Interviewer: What chemical problem does this site pose for a nanobody?

Designer: The target is a putative RNA-binding protein of the YhbY family from Parascardovia denticolens. The site spans helices and loops, mixing hydrophobic side chains with acidic, basic and neutral polar ones. A binder has to cover the greasy parts without burying polar groups that lack a partner. All structures and binding effects here are computed, and none is measured.

Interviewer: The target sequence is: MARPLTKTQLKTLKTMAMPLKPLLIIGKNNVTDAVVKQAFGLLAQKELIKIQVLADTSEVTVKEAAEDLAGQLGATVVSAMGNRAVLFKRSSRKDIEHIKLGA

The starting nanobody is: QVQLVESGGGLVQPRGSLRLSCAASGFTDSIVLESWYRQAPGKEREMVSTINVETGYTNYSDSVKGRFTISRDNAKNTVYLHMNSLKPEDTAVYYCNAFGEDADPWGQGTQVTVSS

Folding the sequences together gives this model.
Amino acid sequence: MARPLTKTQLKTLKTMAMPLKPLLIIGKNNVTDAVVKQAFGLLAQKELIKIQVLADTSEVTVKEAAEDLAGQLGATVVSAMGNRAVLFKRSSRKDIEHIKLGA
Amino acid sequence: QVQLVESGGGLVQPRGSLRLSCAASGFTDSIVLESWYRQAPGKEREMVSTINVETGYTNYSDSVKGRFTISRDNAKNTVYLHMNSLKPEDTAVYYCNAFGEDADPWGQGTQVTVSS
């Protein structure tokens, strides 16, 4: 079971996420099983990703999409504001550079 | 390698109930999601329900919400689909899928037939 992030760790992740570009775009089909599997691969490789919901075409809010993805994947919603959200999940892969969060 | 074996399919009357099982074996530690899909004749395979192995978070398609329940027995590495209030439209081959970092195996399928 994944350990909850501290408030300090969340602040670190928010800061790290500021320059990120969205890697996952959610449009008219909302959060599908294909989107969930794509998000899994991105989190396994990068641990911290930004997503975007296209407000003109999606029936879900960014918060709804982020909470659904995080629930399905066991990830943490780091932020959800406007049309963008940030998700974090520690990867079990040994061939990547893991994000250091400290104590 | 992860192997999946479905069981529990059969013929059932409308408004009846059925429980499907999917037993997983092999290297299951990398599995994140276990899902049920179904495919009716002439239709594409569709997601029915998904469960997160670690957290127990569940998701259902709109067509089965309130009638089907997915659950998992972690000690047995087995996922279940409890199907209630069955309709002829639920007739399909039901497939189990396990998804994770190094795995996306499918079972061979189990036939569910709902007939009057």
């Amino acid at each position: 079971m994944a350990r909850p992030l501290t408030k300090t760790q969340l602040k670190t992740l928010k800061t790290m996420a500021m320059p990120l570009k969205p890697l996952l775009i959610i449009g008219k089909n909302n959060v599908t099983d294909a989107v969930v599997k794509q998000a899994f691969g991105l989190l396994a490789q990068k641990e911290l990703i930004k997503i975007q919901v296209l407000a003109d075409t999606s029936e879900v809010t960014v918060k709804e999409a982020a909470e659904d993805l995080a629930g399905q994947l066991g990830a943490t919603v780091v932020s959800a504001m406007g049309n963008r959200a940030v998700l974090f999940k520690r990867s079990s892969r040994k061939d990547i550079e893991h994000i250091k969060l400290g104590a | 390698q992860v192997q999946l074996v479905e069981s529990g399919g059969g013929l059932v009357q409308p408004r009846g109930s059925l429980r499907l099982s999917c037993a997983a074996s092999g290297f299951t530690d990398s599995i994140v999601l276990e899902s049920w899909y179904r495919q009716a004749p002439g239709k594409e395979r569709e997601m029915v329900s998904t469960i997160n192995v670690e957290t127990g978070y569940t998701n259902y398609s709109d067509s089965v919400k309130g009638r089907f329940t997915i659950s998992r027995d972690n000690a047995k590495n087995t996922v279940y689909l409890h199907m209630n209030s069955l309709k002829p439209e639920d007739t399909a081959v039901y497939y189990c899928n396990a998804f994770g970092e190094d795995a996306d195996p499918w079972g061979q399928g189990t036939q569910v037939t709902v007939s009057s």

Numbering runs sequentially along each chain, without an antibody scheme. Each round tests a change against the working design, the best so far. Is V32F bad news for binding?

Designer: Yes, the prediction is weaker binding. The binder's V32, in CDR1, rests against target F40. With phenylalanine there is no reliable pose, so crowding by the larger ring is only an inference. Valine stays.

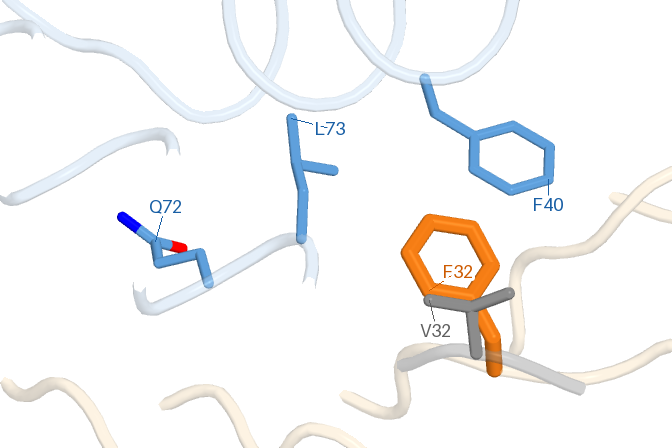
V32F beside target F40, Q72 and L73, with the old side chain gray, the new one orange and target residues blue. Dashes in these pictures mark polar contacts in a single prediction; the text goes by what most predictions agree on, which may be fewer bonds.

Interviewer: Summarise what Y57N does to binding.

Designer: Predicted binding is reduced. The binder's Y57, in CDR2, lies across target G71 and Q72. Asparagine probably cannot cover that stretch of helix as a ring does, and the model finds no convincing placement. Tyrosine stays.

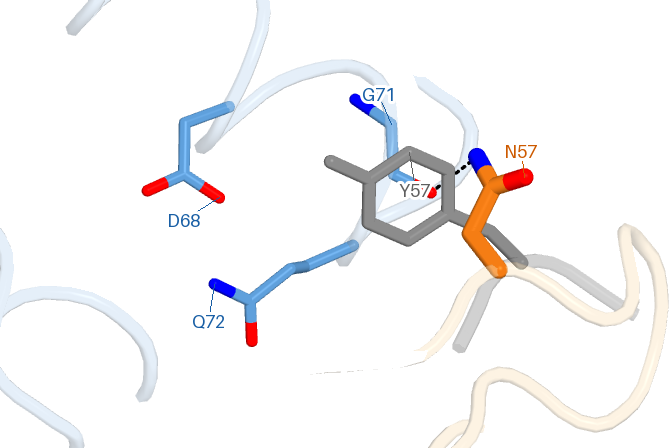
Y57N with target D68, G71 and Q72.

Interviewer: Would F99L outcompete the working design?

Designer: Yes, it is predicted to. Both side chains at this CDR3 position meet target K37 and F40. The gains lie elsewhere: binder V32 reaches target L73, framework M47 meets target D33, and binder E101 hydrogen-bonds to the backbone of target S92. The smaller leucine may let the surfaces settle closer. F99L is carried forward.

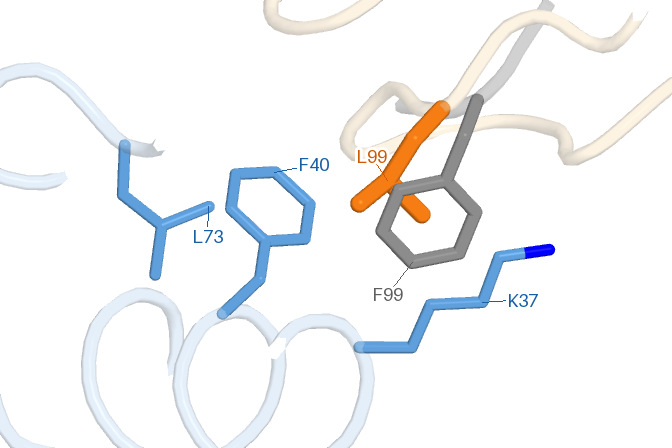
F99L with target K37, F40 and L73.

Interviewer: With E54F, is binding tightened or loosened?

Designer: Greatly loosened, by the look of the prediction. The binder's E54, in CDR2, only grazes target M1 and A2, yet the variant has no dependable pose. Such light contact does not explain so large a loss.

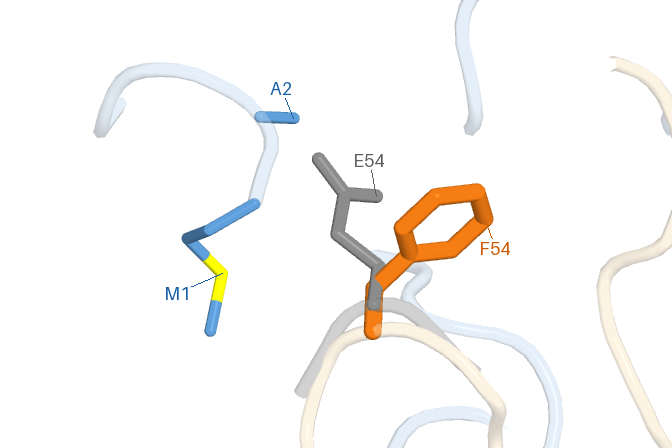
E54F near target M1 and A2.

Interviewer: Rank E54L against the working design.

Designer: The working design is predicted to bind far more strongly. Leucine also leaves the placement uncertain. Since both hydrophobic replacements lose, this position may need a polar group, perhaps an acid near the target's amino terminus. Glutamate stays.

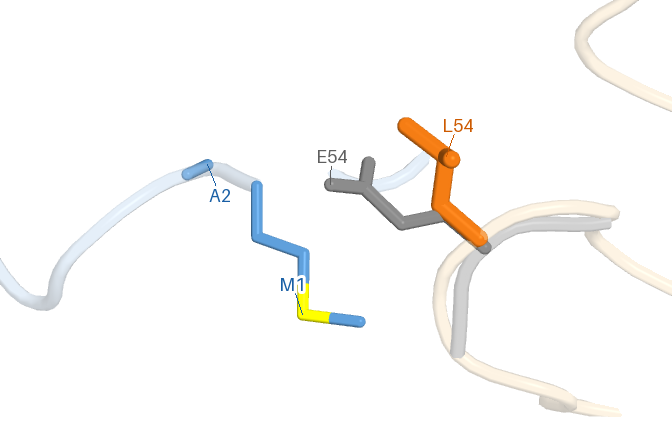
E54L near target M1 and A2.

Interviewer: Is D104I bad news for binding?

Designer: Yes, in the model it is. The binder's D104, in CDR3, forms a salt bridge with target K37. Isoleucine makes no lasting contact, and binder N97 also loses its hydrogen bond to that lysine. The charge pair likely organises this corner, and aspartate stays.

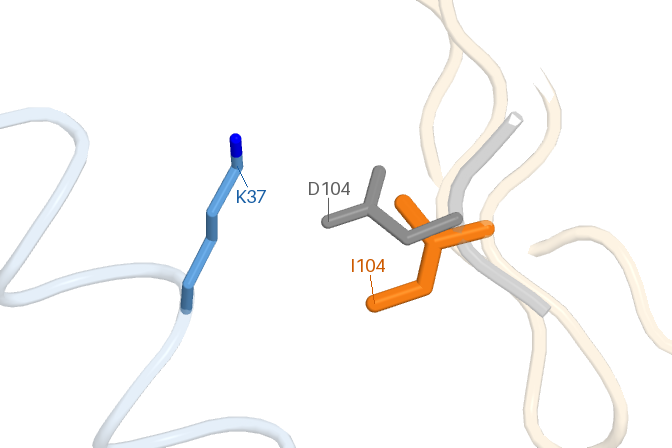
D104I with target K37.

Interviewer: Summarise the consequence of Y57S.

Designer: Sharply reduced binding is predicted, with no trustworthy pose. Serine offers a hydroxyl but lacks the ring that covers target G71 and Q72. Together with asparagine, it suggests that polarity alone cannot replace this tyrosine.

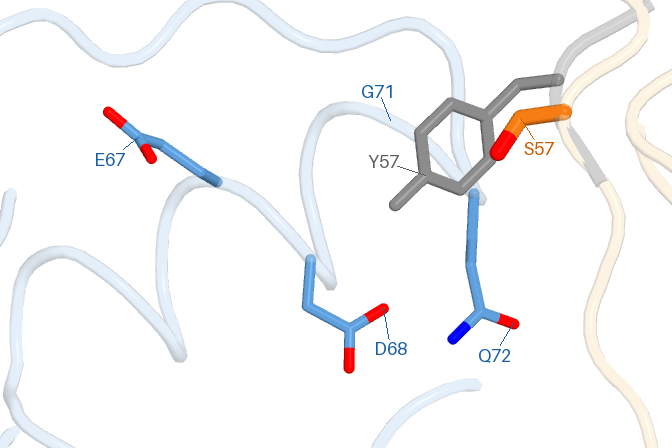
Y57S with target E67, D68, G71 and Q72.

Interviewer: Would G100A outcompete the working design?

Designer: Plausibly not; they are computed to be about evenly matched. Glycine and alanine at this CDR3 position both just brush target F40, so the added methyl seems to offer little. Glycine stays.

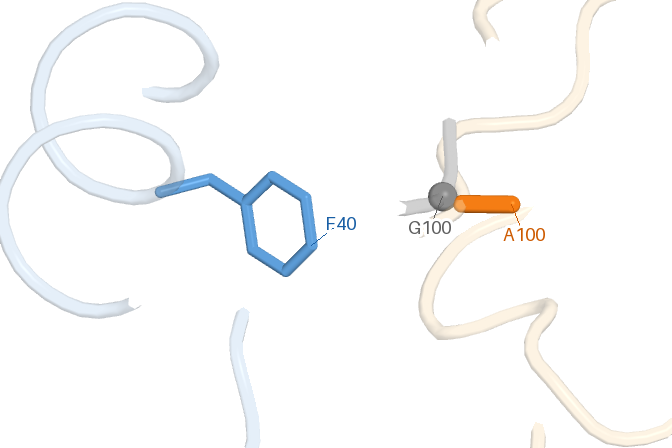
G100A near target F40.

Interviewer: Does V32E tighten or loosen binding?

Designer: It loosens it, as modelled. Valine touches target F40 and L73. Glutamate keeps the former, drops the latter and gains a salt bridge to target K89. Meanwhile binder E101 loses its packing against target F40 and its hydrogen bonds to target S92, perhaps because the acids repel. The new bridge apparently cannot repay those losses, so valine stays.

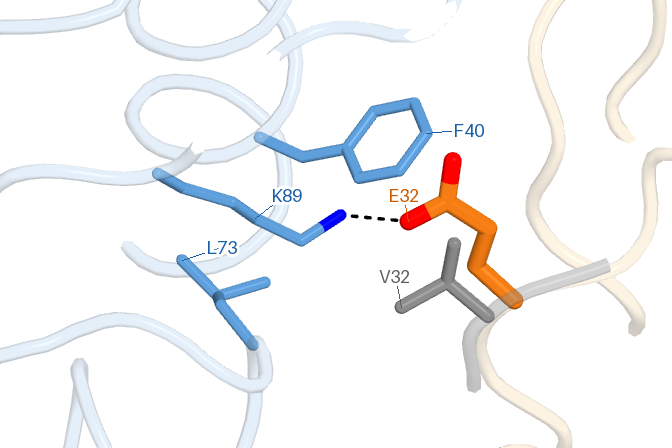
V32E with target F40, L73 and K89.

Interviewer: Rank E101F against the working design: which binds more strongly?

Designer: The variant appears stronger in the prediction. In CDR3, glutamate contacts target F40, A44 and S92, hydrogen-bonding to the S92 side chain and the S92 and R93 backbone. Phenylalanine gives up those bonds but spreads over target F40, A44, K89, S91, S92 and R93. Broader packing probably outweighs bonds for which water competes. E101F joins the working design.

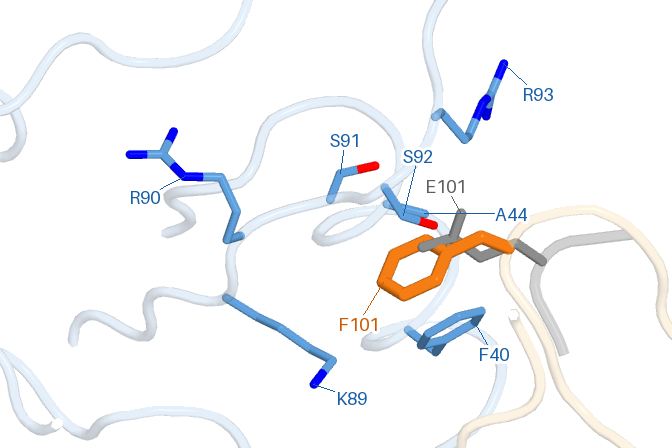
E101F with target F40, A44 and K89 through R93.

Interviewer: Is F101D bad news for binding?

Designer: Yes, very bad news for predicted binding. Aspartate hydrogen-bonds to target S92 and touches R93, but the ring's packing against target F40, A44, K89 and S91 disappears. It seems too short and polar to span helix and loop. Phenylalanine stays.

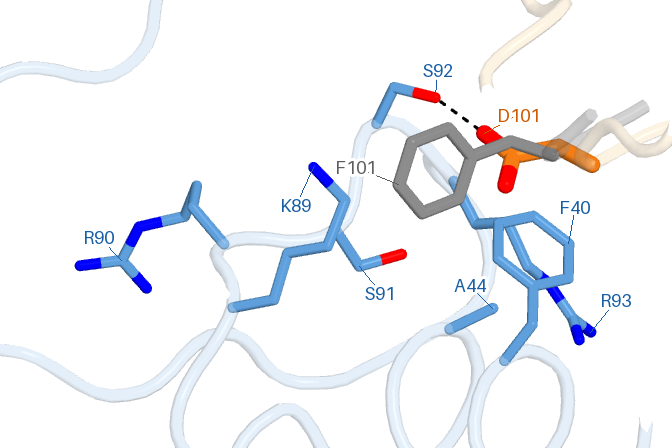
F101D with target F40, A44 and K89 through R93.

Interviewer: Sum up the effect of D104G.

Designer: Computed binding is greatly reduced, and no clear pose emerges. Like isoleucine, glycine removes the charge that pairs with target K37. It may also make the loop floppier, which could explain the larger loss.

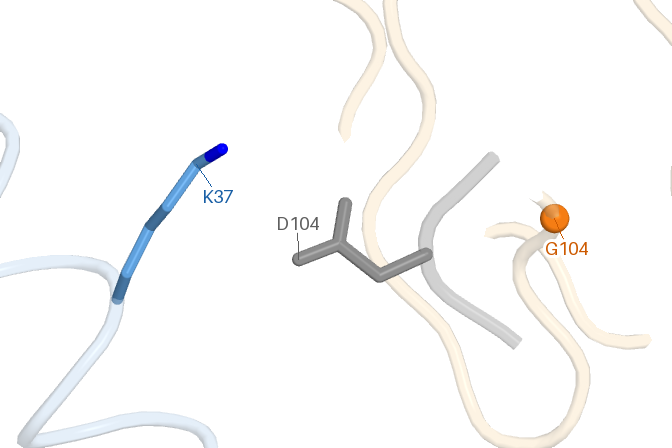
D104G near target K37, with the variant laid onto the earlier design's pose.

Interviewer: Would A103G outcompete the working design?

Designer: Yes, plausibly, going by the prediction. Neither residue at this CDR3 position holds a contact with the target. However, binder L33 now meets target Q72 and binder D104 adds packing against target K37, while binder F101 leaves target R93. Glycine may let the loop adopt a better-fitting shape. A103G is carried forward.

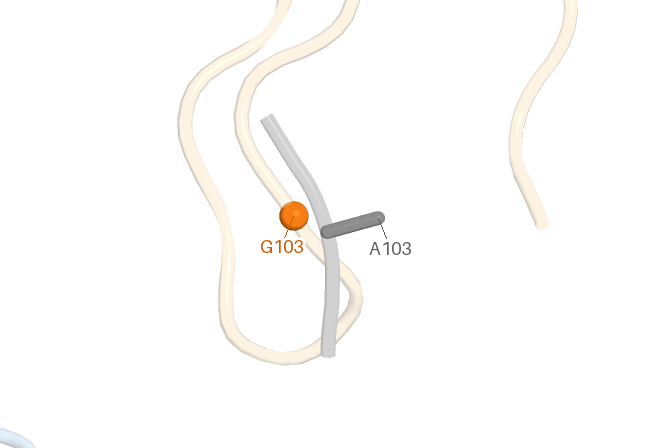
A103G, with no target residue close enough to be drawn.

Interviewer: With L33E, is binding tightened or loosened?

Designer: It is expected to be much looser. The binder's L33, in CDR1, sits against target Q72, and the glutamate variant cannot be placed with confidence. Partly burying a charge is a possible cause. Leucine stays.

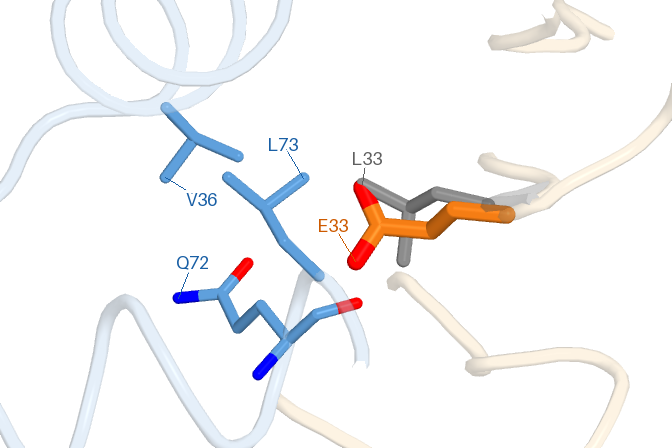
L33E laid onto the earlier design's pose, with target V36, Q72 and L73.

Interviewer: Rank G100A against the present working design.

Designer: The working design binds more strongly in the model. Alanine still only skims target F40, but binder D104 loses its packing against target K37 while binder F101 regains target R93. A previously neutral change now has a cost, perhaps because the loop, altered at binder positions 101 and 103, relies more on glycine's flexibility.

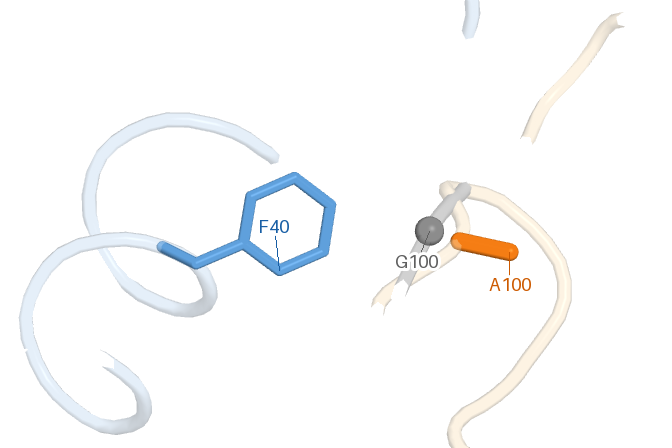
G100A beside target F40.

Interviewer: Is G100Y bad news for binding?

Designer: Yes, a large loss is predicted. Despite its size, tyrosine hardly engages target F40, much like glycine. Binder F101 regains target R93, but binder V32 loses target L73 and K89, and binder L33 loses target Q72. Bulk here may shift CDR1 away from the target. Glycine stays.

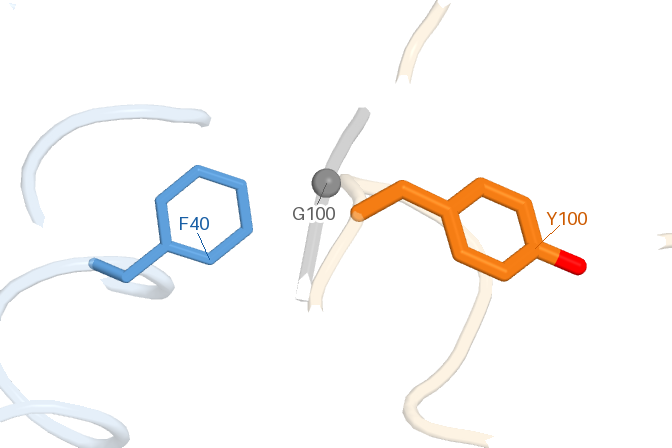
G100Y beside target F40.

Interviewer: Summarise the binding consequence of N52D.

Designer: Much weaker predicted binding, without a credible pose. The binder's N52, in CDR2, lies against target Q72 and hydrogen-bonds to its backbone. Aspartate is similar in shape, but its charged side chain cannot donate a hydrogen bond, which is probably what that backbone needs. Asparagine stays.

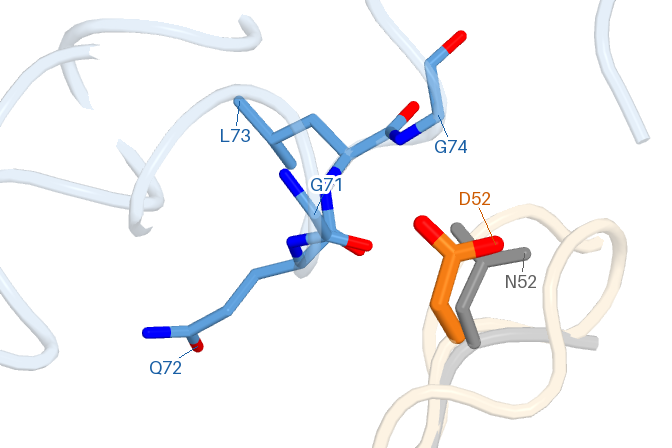
N52D laid onto the earlier design's pose, with target G71, Q72, L73 and G74.

Interviewer: Would Y57E outcompete the working design?

Designer: No, it is predicted to lose by a wide margin. Tyrosine now hydrogen-bonds to target D68 as well as covering target G71 and Q72. Glutamate removes the ring and may repel that aspartate, though its pose is too uncertain to tell. Tyrosine stays.

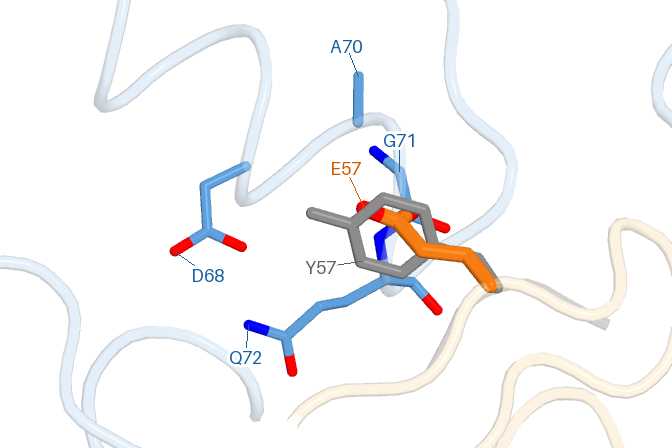
Y57E laid onto the earlier design's pose, with target D68, A70, G71 and Q72.

Interviewer: Which design comes out best overall?

Designer: F99L/E101F/A103G, which has a confidently modelled interface and is predicted to bind far better than the starting nanobody.

Its sequence is: QVQLVESGGGLVQPRGSLRLSCAASGFTDSIVLESWYRQAPGKEREMVSTINVETGYTNYSDSVKGRFTISRDNAKNTVYLHMNSLKPEDTAVYYCNALGFDGDPWGQGTQVTVSS

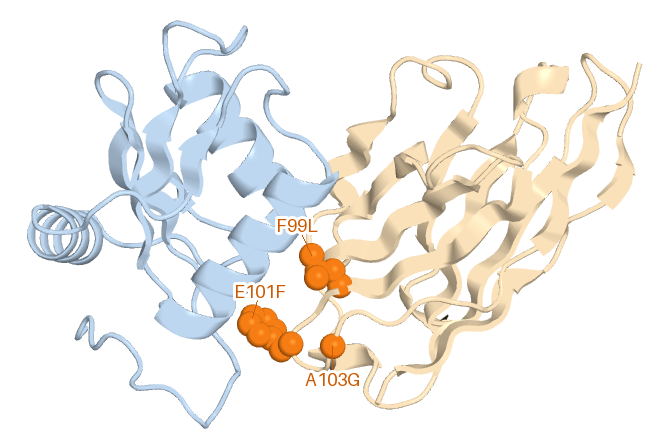
The whole final complex, with the target pale blue, the binder pale orange and the side chains changed by F99L/E101F/A103G as orange spheres.

Interviewer: What does this target want from a binder?

Designer: The predictions favor hydrophobic side chains of well-matched size around target F40. On the binder, that means a compact valine at 32, leucine rather than phenylalanine at 99, and an aromatic ring at 101 that also reaches the target loop from K89 to S92. Along target G71 and Q72, they favor the ring of binder Y57, with binder L33 and the amide of binder N52 also meeting target Q72.

They also favor keeping the binder's acids: D104 opposite target K37, and E54, which in the final model hydrogen-bonds to the backbone of target M1 and A2. Binder Y37 and M47 meet target D33, binder N59 meets target Q72 and binder N97 meets target K37, though no change tests those positions.

Within CDR3, the predictions favor glycine at 100 and 103, despite little or no direct contact. They argue against bulk at binder positions 32 and 100, hydrophobic replacements at 54 and 104, losing the ring at 57, and acids at 32, 33, 52, 57 or 101, even where a new salt bridge is on offer.